# Designing a nanobody against an anti-sigma factor antagonist

The target was an anti-sigma factor antagonist from *Rhizocola hellebori*.

Target sequence: MYVEAAIQAAHTASVRIVGELTFESVAEAREQLRALIDAGCRHLVVDIGRLDFCDSTGLGLLLQLRAELIDGAGCLELRGAHGQPRRILDITGAHILFTAAERHRTTSPATSSGRMGVGSH

Starting nanobody, numbered sequentially along the chain: DVQLQESGGGSVQAGGSLTLSCTASGLDFSSWTMGWYRQAPGKERELIATILPGGSRIYKDSVQGRFIITRDNTGDNTKSTVTLQMNRLKPEDTAVYYCNTRRSGGGNETWGQGTRVTVSS

The predicted pose of the binder on its target:
Amino acid sequence: MYVEAAIQAAHTASVRIVGELTFESVAEAREQLRALIDAGCRHLVVDIGRLDFCDSTGLGLLLQLRAELIDGAGCLELRGAHGQPRRILDITGAHILFTAAERHRTTSPATSSGRMGVGSH
Amino acid sequence: DVQLQESGGGSVQAGGSLTLSCTASGLDFSSWTMGWYRQAPGKERELIATILPGGSRIYKDSVQGRFIITRDNTGDNTKSTVTLQMNRLKPEDTAVYYCNTRRSGGGNETWGQGTRVTVSS
């Protein structure tokens, strides 16, 4: 398991989790995501498109950090869920918590590099 | 008490390189996060690079691949030096650069006094 993180704006960061997010591997992901939150990032975009496996500890980390970000008027978005991690999100009903990117208006497509989740306008 | 000393700022032409150094003293820093922020006139201070106690490094997108943060661990850990190697500098990198250290898991945060970097076109 390995994590790629980058700060994209003063309060926005992107994170890609590759491999497995489990009891044995969660500590590195926690450390990096925690550091971003501590540094003032409130909008975390977490790409799990290359995450092959997630156990309850891994899901628990994501839920815990999402709850903390919501308390601070931020959010955690998940993108690219597939395979076993998608099935865990579906079975637990957790996918609902990560899919709500609230957009209340027709949005301009002027967003730069990321058209990623910003398209959820 | 924790003290931070930055050095290495100055003026260079676009495309040049500079190395910033920050030495933290006064405590055992093995569990502390260290990093570099910058502030251009009229802008918020922004995190540009950080190195975690576990050795993971996180960069702002616009400096990734050009800037390299490293940490020198002396034998007794009562001093810790973090270095920011800045390559292929652009006029947009002109700012006051601040070293920061923060205890892992939250708590105290200490800032350096700042070192000015000016990049001429």

All structures and binding outcomes described here were computed rather than measured.

## The nanobody loops and the target helix

The first candidate changed the nanobody's Gly54 to Arg and Ser104 to Val. Gly54, in CDR2, had made a backbone hydrogen bond to target Glu31, while Ser104, in CDR3, had no lasting contact. Predicted affinity increased greatly, and this candidate became the reference, the design on which further substitutions were made. Arg54 kept the backbone bond, formed a salt bridge with Glu31 and lay against target Glu28. Val104 and the nanobody's Pro53 also met Glu31. A positive charge plausibly suited this acidic patch, although either substitution could have driven the gain.

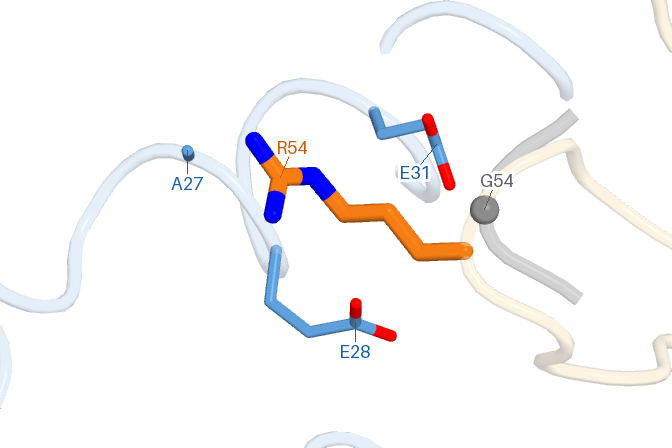
Gly54 to Arg near target Ala27, Glu28 and Glu31, with the old side chain gray, the new one orange and target residues blue. The close-ups each come from a single predicted structure, whose polar contacts are dashed; the text follows the consensus of the predictions, so the two can differ.

The next candidate changed Leu52 to Asn, Pro53 to Asn and Arg54 to Leu. Leu52 had rested on target Glu31, Gln32 and Ala35, beside the contacts of Pro53 and Arg54 with the acidic patch. It scored far below the reference, and the model could not place it reliably. Losing both the salt bridge and the proline's rigidity may have been responsible.

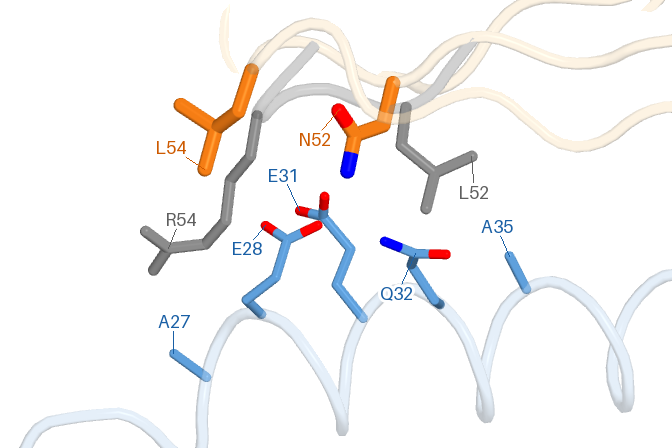
Leu52 to Asn and Arg54 to Leu, overlaid on the reference pose near target Glu28, Glu31, Gln32 and Ala35.

Ile58 to Leu was paired with Gly105 to Asn. Ile58 had touched target Ala5, Ala6, Ile7 and Leu36, and the backbone of Gly105 had hydrogen-bonded to target Asp38. The pair was predicted to diminish binding sharply, leaving no dependable pose. Leucine branches differently from isoleucine and may have fitted the hydrophobic patch poorly, or the CDR3 loop may have needed glycine's flexibility.

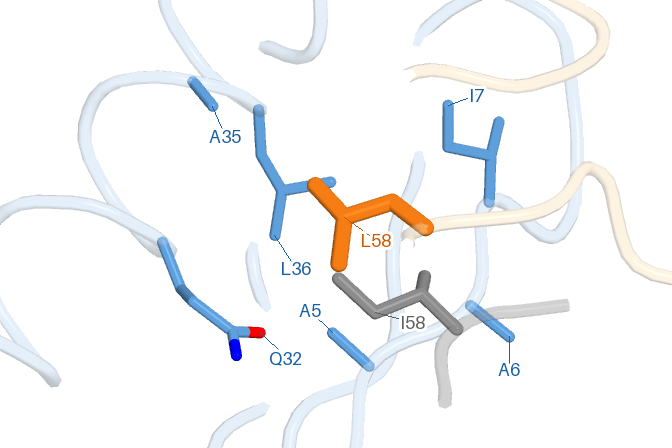
Ile58 to Leu among target Ala5, Ala6, Ile7 and Leu36.

Another candidate changed Gly105 to Arg and Asn108 to Asp. Of the original residues, only Gly105 had a steady contact, its bond to target Asp38. By the model, this candidate was much less likely to bind, and its position was unresolved. An arginine near an aspartate might seem attractive, but both replacements of Gly105 accompanied large losses, suggesting that a side chain was hard to accommodate there.

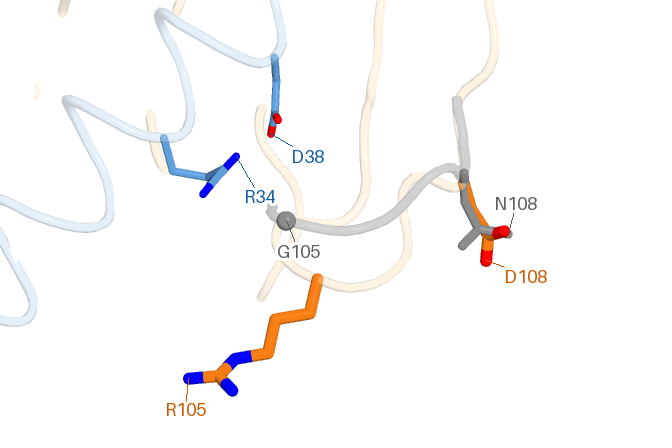
Gly105 to Arg and Asn108 to Asp, overlaid on the reference pose near target Arg34 and Asp38.

Pro53 to Ile and Arg54 to Tyr replaced residues that had both contacted target Glu31, with Arg54 also reaching Glu28. The modelled interaction became much weaker, and no convincing complex emerged. The likely costs were again the loop's rigidity and its positive charge.

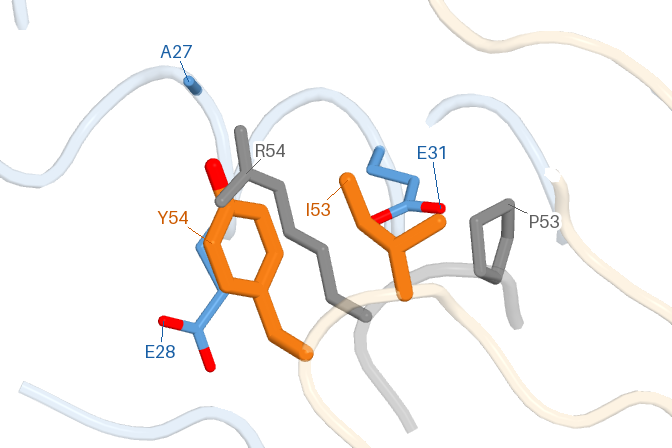
Pro53 to Ile and Arg54 to Tyr near target Ala27, Glu28 and Glu31.

## CDR1, CDR2 and the face of the helix

Ser30 to Arg and Ser31 to Leu, both in CDR1, came with Leu52 to Ser. Neither serine had held a steady contact, whereas Leu52 had lain against target Glu31, Gln32 and Ala35. This candidate scored far above the reference and replaced it.

The nanobody shifted on the target. Ser52 hydrogen-bonded to target Glu28, Thr33 to target Glu31, and Ser56 to the backbone of target Val3. Pro53 and Arg54 gave up their contacts with Glu31. Since Arg30 and Leu31 made no lasting contact, a small polar residue at 52 was the most plausible cause, though it was never tested alone.

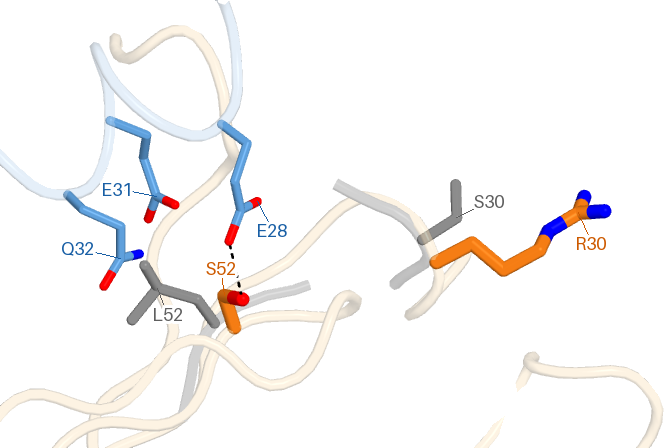
Leu52 to Ser and Ser30 to Arg near target Glu28, Glu31 and Gln32, with the earlier nanobody overlaid on the new pose.

The following candidate changed Ser52 to His, Arg54 to Asn and Ser56 to Gly. All had contacted target Glu28, the serines through hydrogen bonds, and Ser56 had also touched target Val3 and Gln32. Predicted affinity decreased steeply. His52 leaned on Gln32, Asn54 reached target Met1 and Tyr2, and Gly56 only grazed the surface. The nanobody's Thr33 lost its bond to Glu31. The new contacts apparently could not replace the hydroxyl bonds to the glutamates.

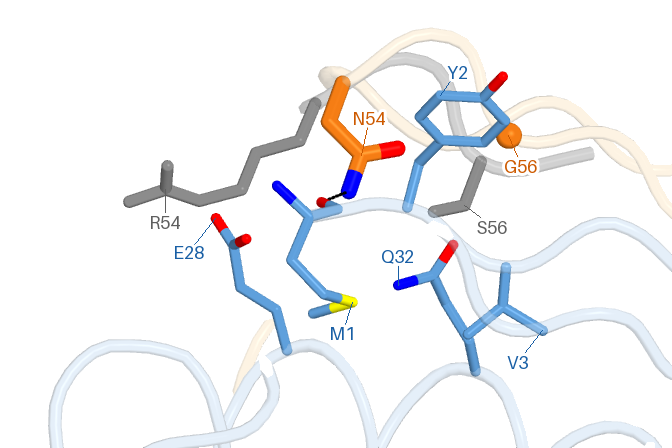
Ser56 to Gly and Arg54 to Asn near target Met1, Tyr2, Val3, Glu28 and Gln32.

## CDR2 along the target strand

Ser56 to Val, Ile58 to Phe and Arg102 to Asn were made together. Ser56 had bridged target Val3 and Glu28, Ile58 had rested on target Ile7 and Leu36, and Arg102 had touched target Ala35 and formed a salt bridge with Asp38. The candidate fell far below the reference, with no trustworthy placement. A missing hydroxyl, a bulky ring and a lost charge could each have contributed.

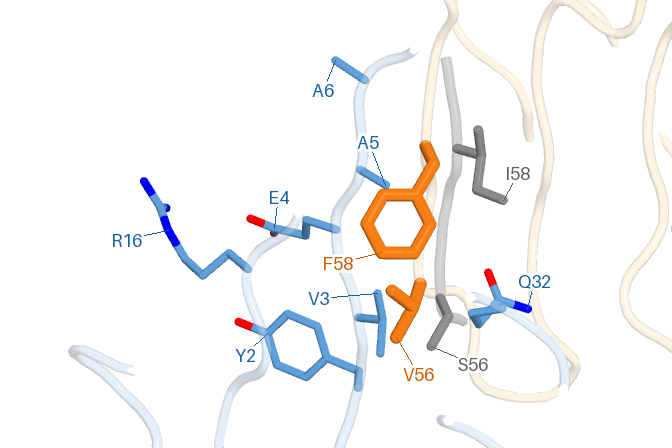
Ser56 to Val and Ile58 to Phe, overlaid on the reference pose near target Val3, Ala5 and Gln32.

Ser56 to Val was also combined with Arg57 to Gln. Next to the bonds made by Ser56, Arg57 had paired its backbone with those of target Val3 and Ala5. The modelled interaction weakened greatly. The nanobody moved, bringing Val56 onto target Gln32 and Ala35 and leaving Gln57 without a steady partner. Arg54 regained a salt bridge to target Glu31, but Thr33 and Ser52 lost their hydrogen bonds. Valine's lack of a hydroxyl may have unseated the loop.

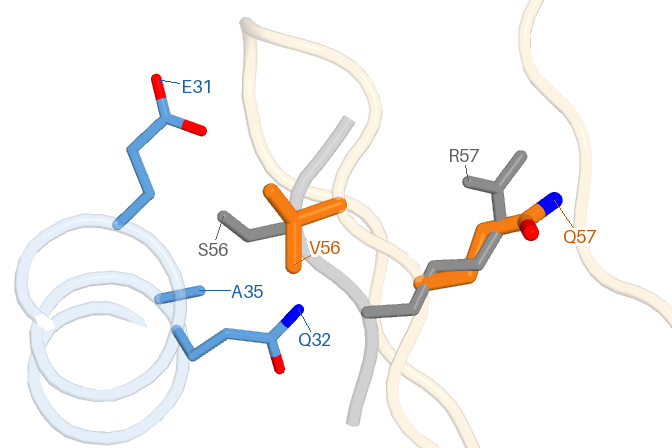
Ser56 to Val and Arg57 to Gln near target Glu31, Gln32 and Ala35, with the reference overlaid on the new pose.

The next substitutions were Thr33 to Tyr, Ser56 to Arg and Tyr59 to Ile. Thr33 had bonded to target Glu31, Ser56 to Val3 and Glu28, and Tyr59, backbone to backbone, to Ala5 and Ile7. They were predicted to diminish binding severely, and the pose was uncertain. Large side chains at 33 and 56 may have crowded sites suited to short ones.

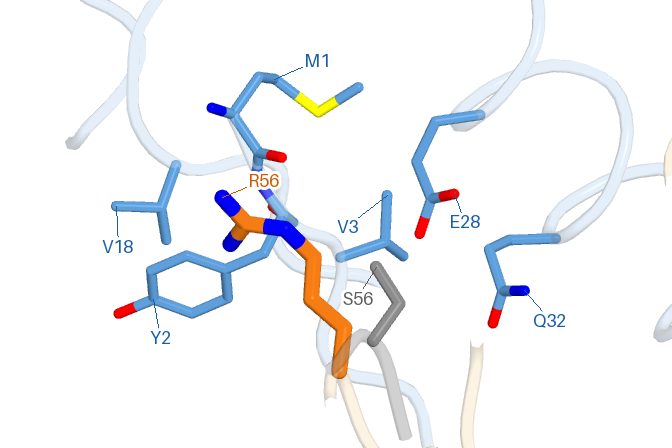
Ser56 to Arg, overlaid on the reference pose near target Val3, Glu28 and Gln32.

Arg57 to Tyr, Tyr59 to Phe and Arg102 to Asn altered residues that had paired with the target strand and, for Arg102, with target Asp38. This candidate was far less likely to bind, by the model. The nanobody shifted, none of the new residues held a contact, and Thr33 lost its bond. Removing the salt bridge may have mattered, as might the change at 57.

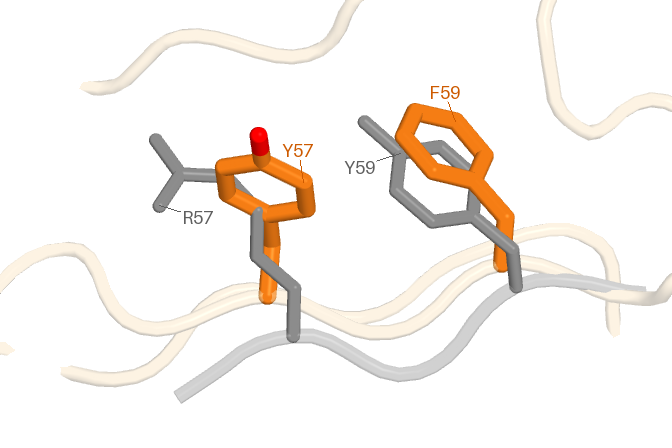
Arg57 to Tyr and Tyr59 to Phe, with the reference overlaid on the new pose and no target residue near enough to draw.

Arg57 to Glu was tried with Ile58 to Leu. These residues had supplied backbone bonds to target Val3 and Ala5 and hydrophobic contact with Ile7 and Leu36, respectively. Predicted affinity dropped sharply, and the model settled on no reliable arrangement. Backbone contacts alone did not explain a need for arginine, but a negative charge may have been unwelcome near this acidic surface, and leucine may again have fitted poorly.

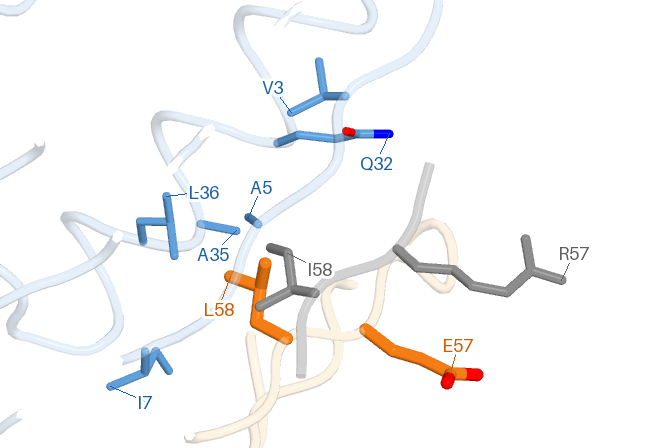
Arg57 to Glu and Ile58 to Leu near target Val3, Ala5, Ile7 and Leu36.

## CDR2 between strand and helix

One candidate changed Ser52 to Gln, Arg54 to Leu and Ile58 to Lys. Ser52 and Arg54 had met target Glu28, and Ile58 had covered target Ile7 and Leu36. It scored far below the reference and could not be positioned with confidence. Placing lysine's charge against a hydrophobic patch was probably costly, and glutamine may have been too long for position 52.

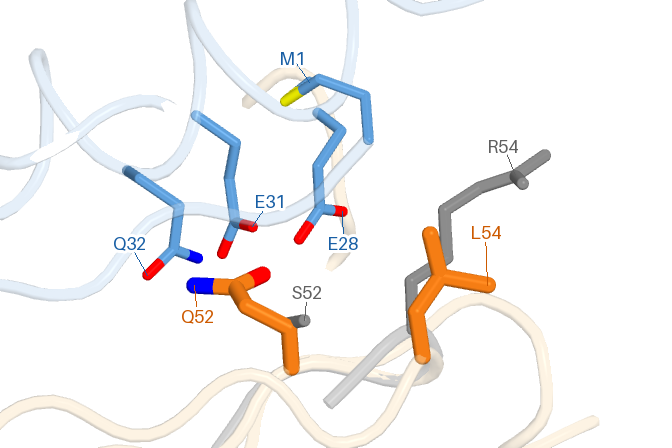
Ser52 to Gln and Arg54 to Leu, overlaid on the reference pose near target Glu28, Glu31 and Gln32.

Arg54 to Met, Ile58 to Val and Tyr59 to Phe replaced residues that had contacted target Glu28, the hydrophobic patch and the strand backbone, respectively. The modelled interaction became weaker. Met54 still touched Glu28, Val58 met target Ala5, Ile7 and Leu36, and Phe59 kept the backbone pairing, but Thr33 lost its bond to target Glu31. Similar shapes may have preserved most contacts, while the lost bond or the missing charge at 54 could explain the decline.

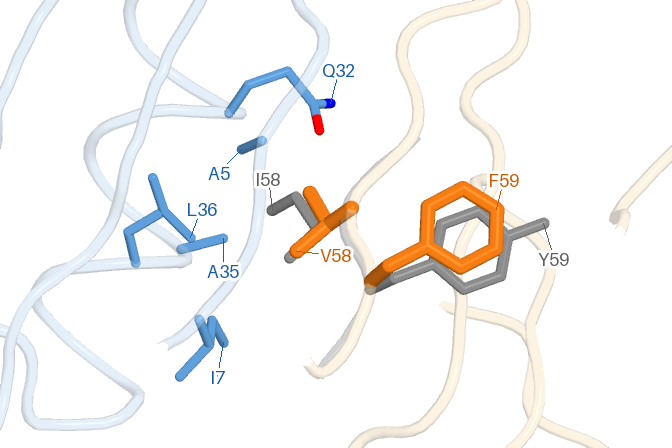
Ile58 to Val and Tyr59 to Phe near target Ala5, Ile7 and Leu36.

Ser52 to Val and Ser56 to Ala were combined with Ile58 to Val. Both serines had hydrogen-bonded to target Glu28, and Ile58 had touched target Ile7 and Leu36. Predicted affinity decreased greatly, with no credible pose. Because Val58 had appeared in a milder loss, removal of the hydroxyls was the likelier cause.

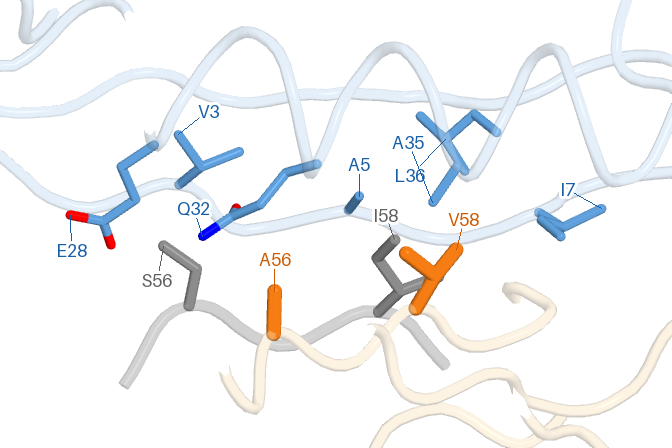
Ser56 to Ala and Ile58 to Val near target Val3, Ile7, Glu28 and Leu36.

## The whole interface

The best design was the reference established by the sixth candidate. It carried Ser30 to Arg, Ser31 to Leu, Leu52 to Ser, Gly54 to Arg and Ser104 to Val, and it scored far above the starting nanobody, with a confidently predicted interface.

Final sequence: DVQLQESGGGSVQAGGSLTLSCTASGLDFRLWTMGWYRQAPGKERELIATISPRGSRIYKDSVQGRFIITRDNTGDNTKSTVTLQMNRLKPEDTAVYYCNTRRVGGGNETWGQGTRVTVSS

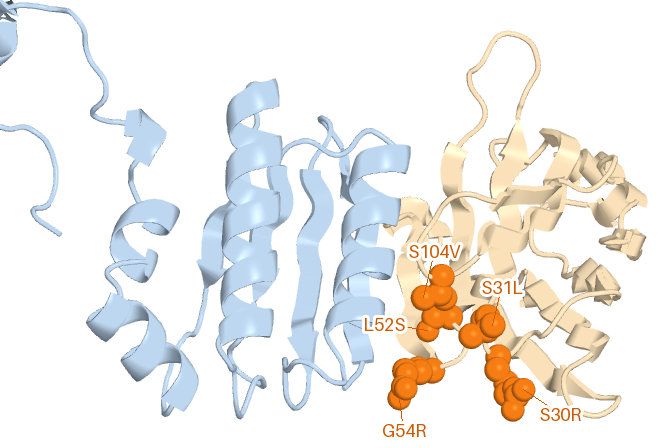
The final complex, with the target pale blue, the nanobody pale orange and side chains that differ from the start as orange spheres.

The predictions favored a nanobody that paired with the target strand, from Val3 to Ile7, through the backbones of its Arg57, Tyr59 and Asp61. They favored hydrophobic side chains beside that strand, with Ile58 on target Ile7 and Leu36 and framework Leu47 on Ile7. Along the acidic helix, they favored short hydroxyl side chains: Ser52 and Ser56 for target Glu28, and Thr33 for target Glu31. Arg54 lay against Glu28, Val104 against Glu31, and Arg102 formed a salt bridge with target Asp38.

Since substitutions always came in groups, the preferences at single positions remained inferences. On that evidence, the predictions favored retaining Pro53, Gly105 and the arginines at 54, 57 and 102. They argued against enlarging or removing the hydroxyl side chains at 33, 52 and 56, and against charge, bulk or altered branching at 58.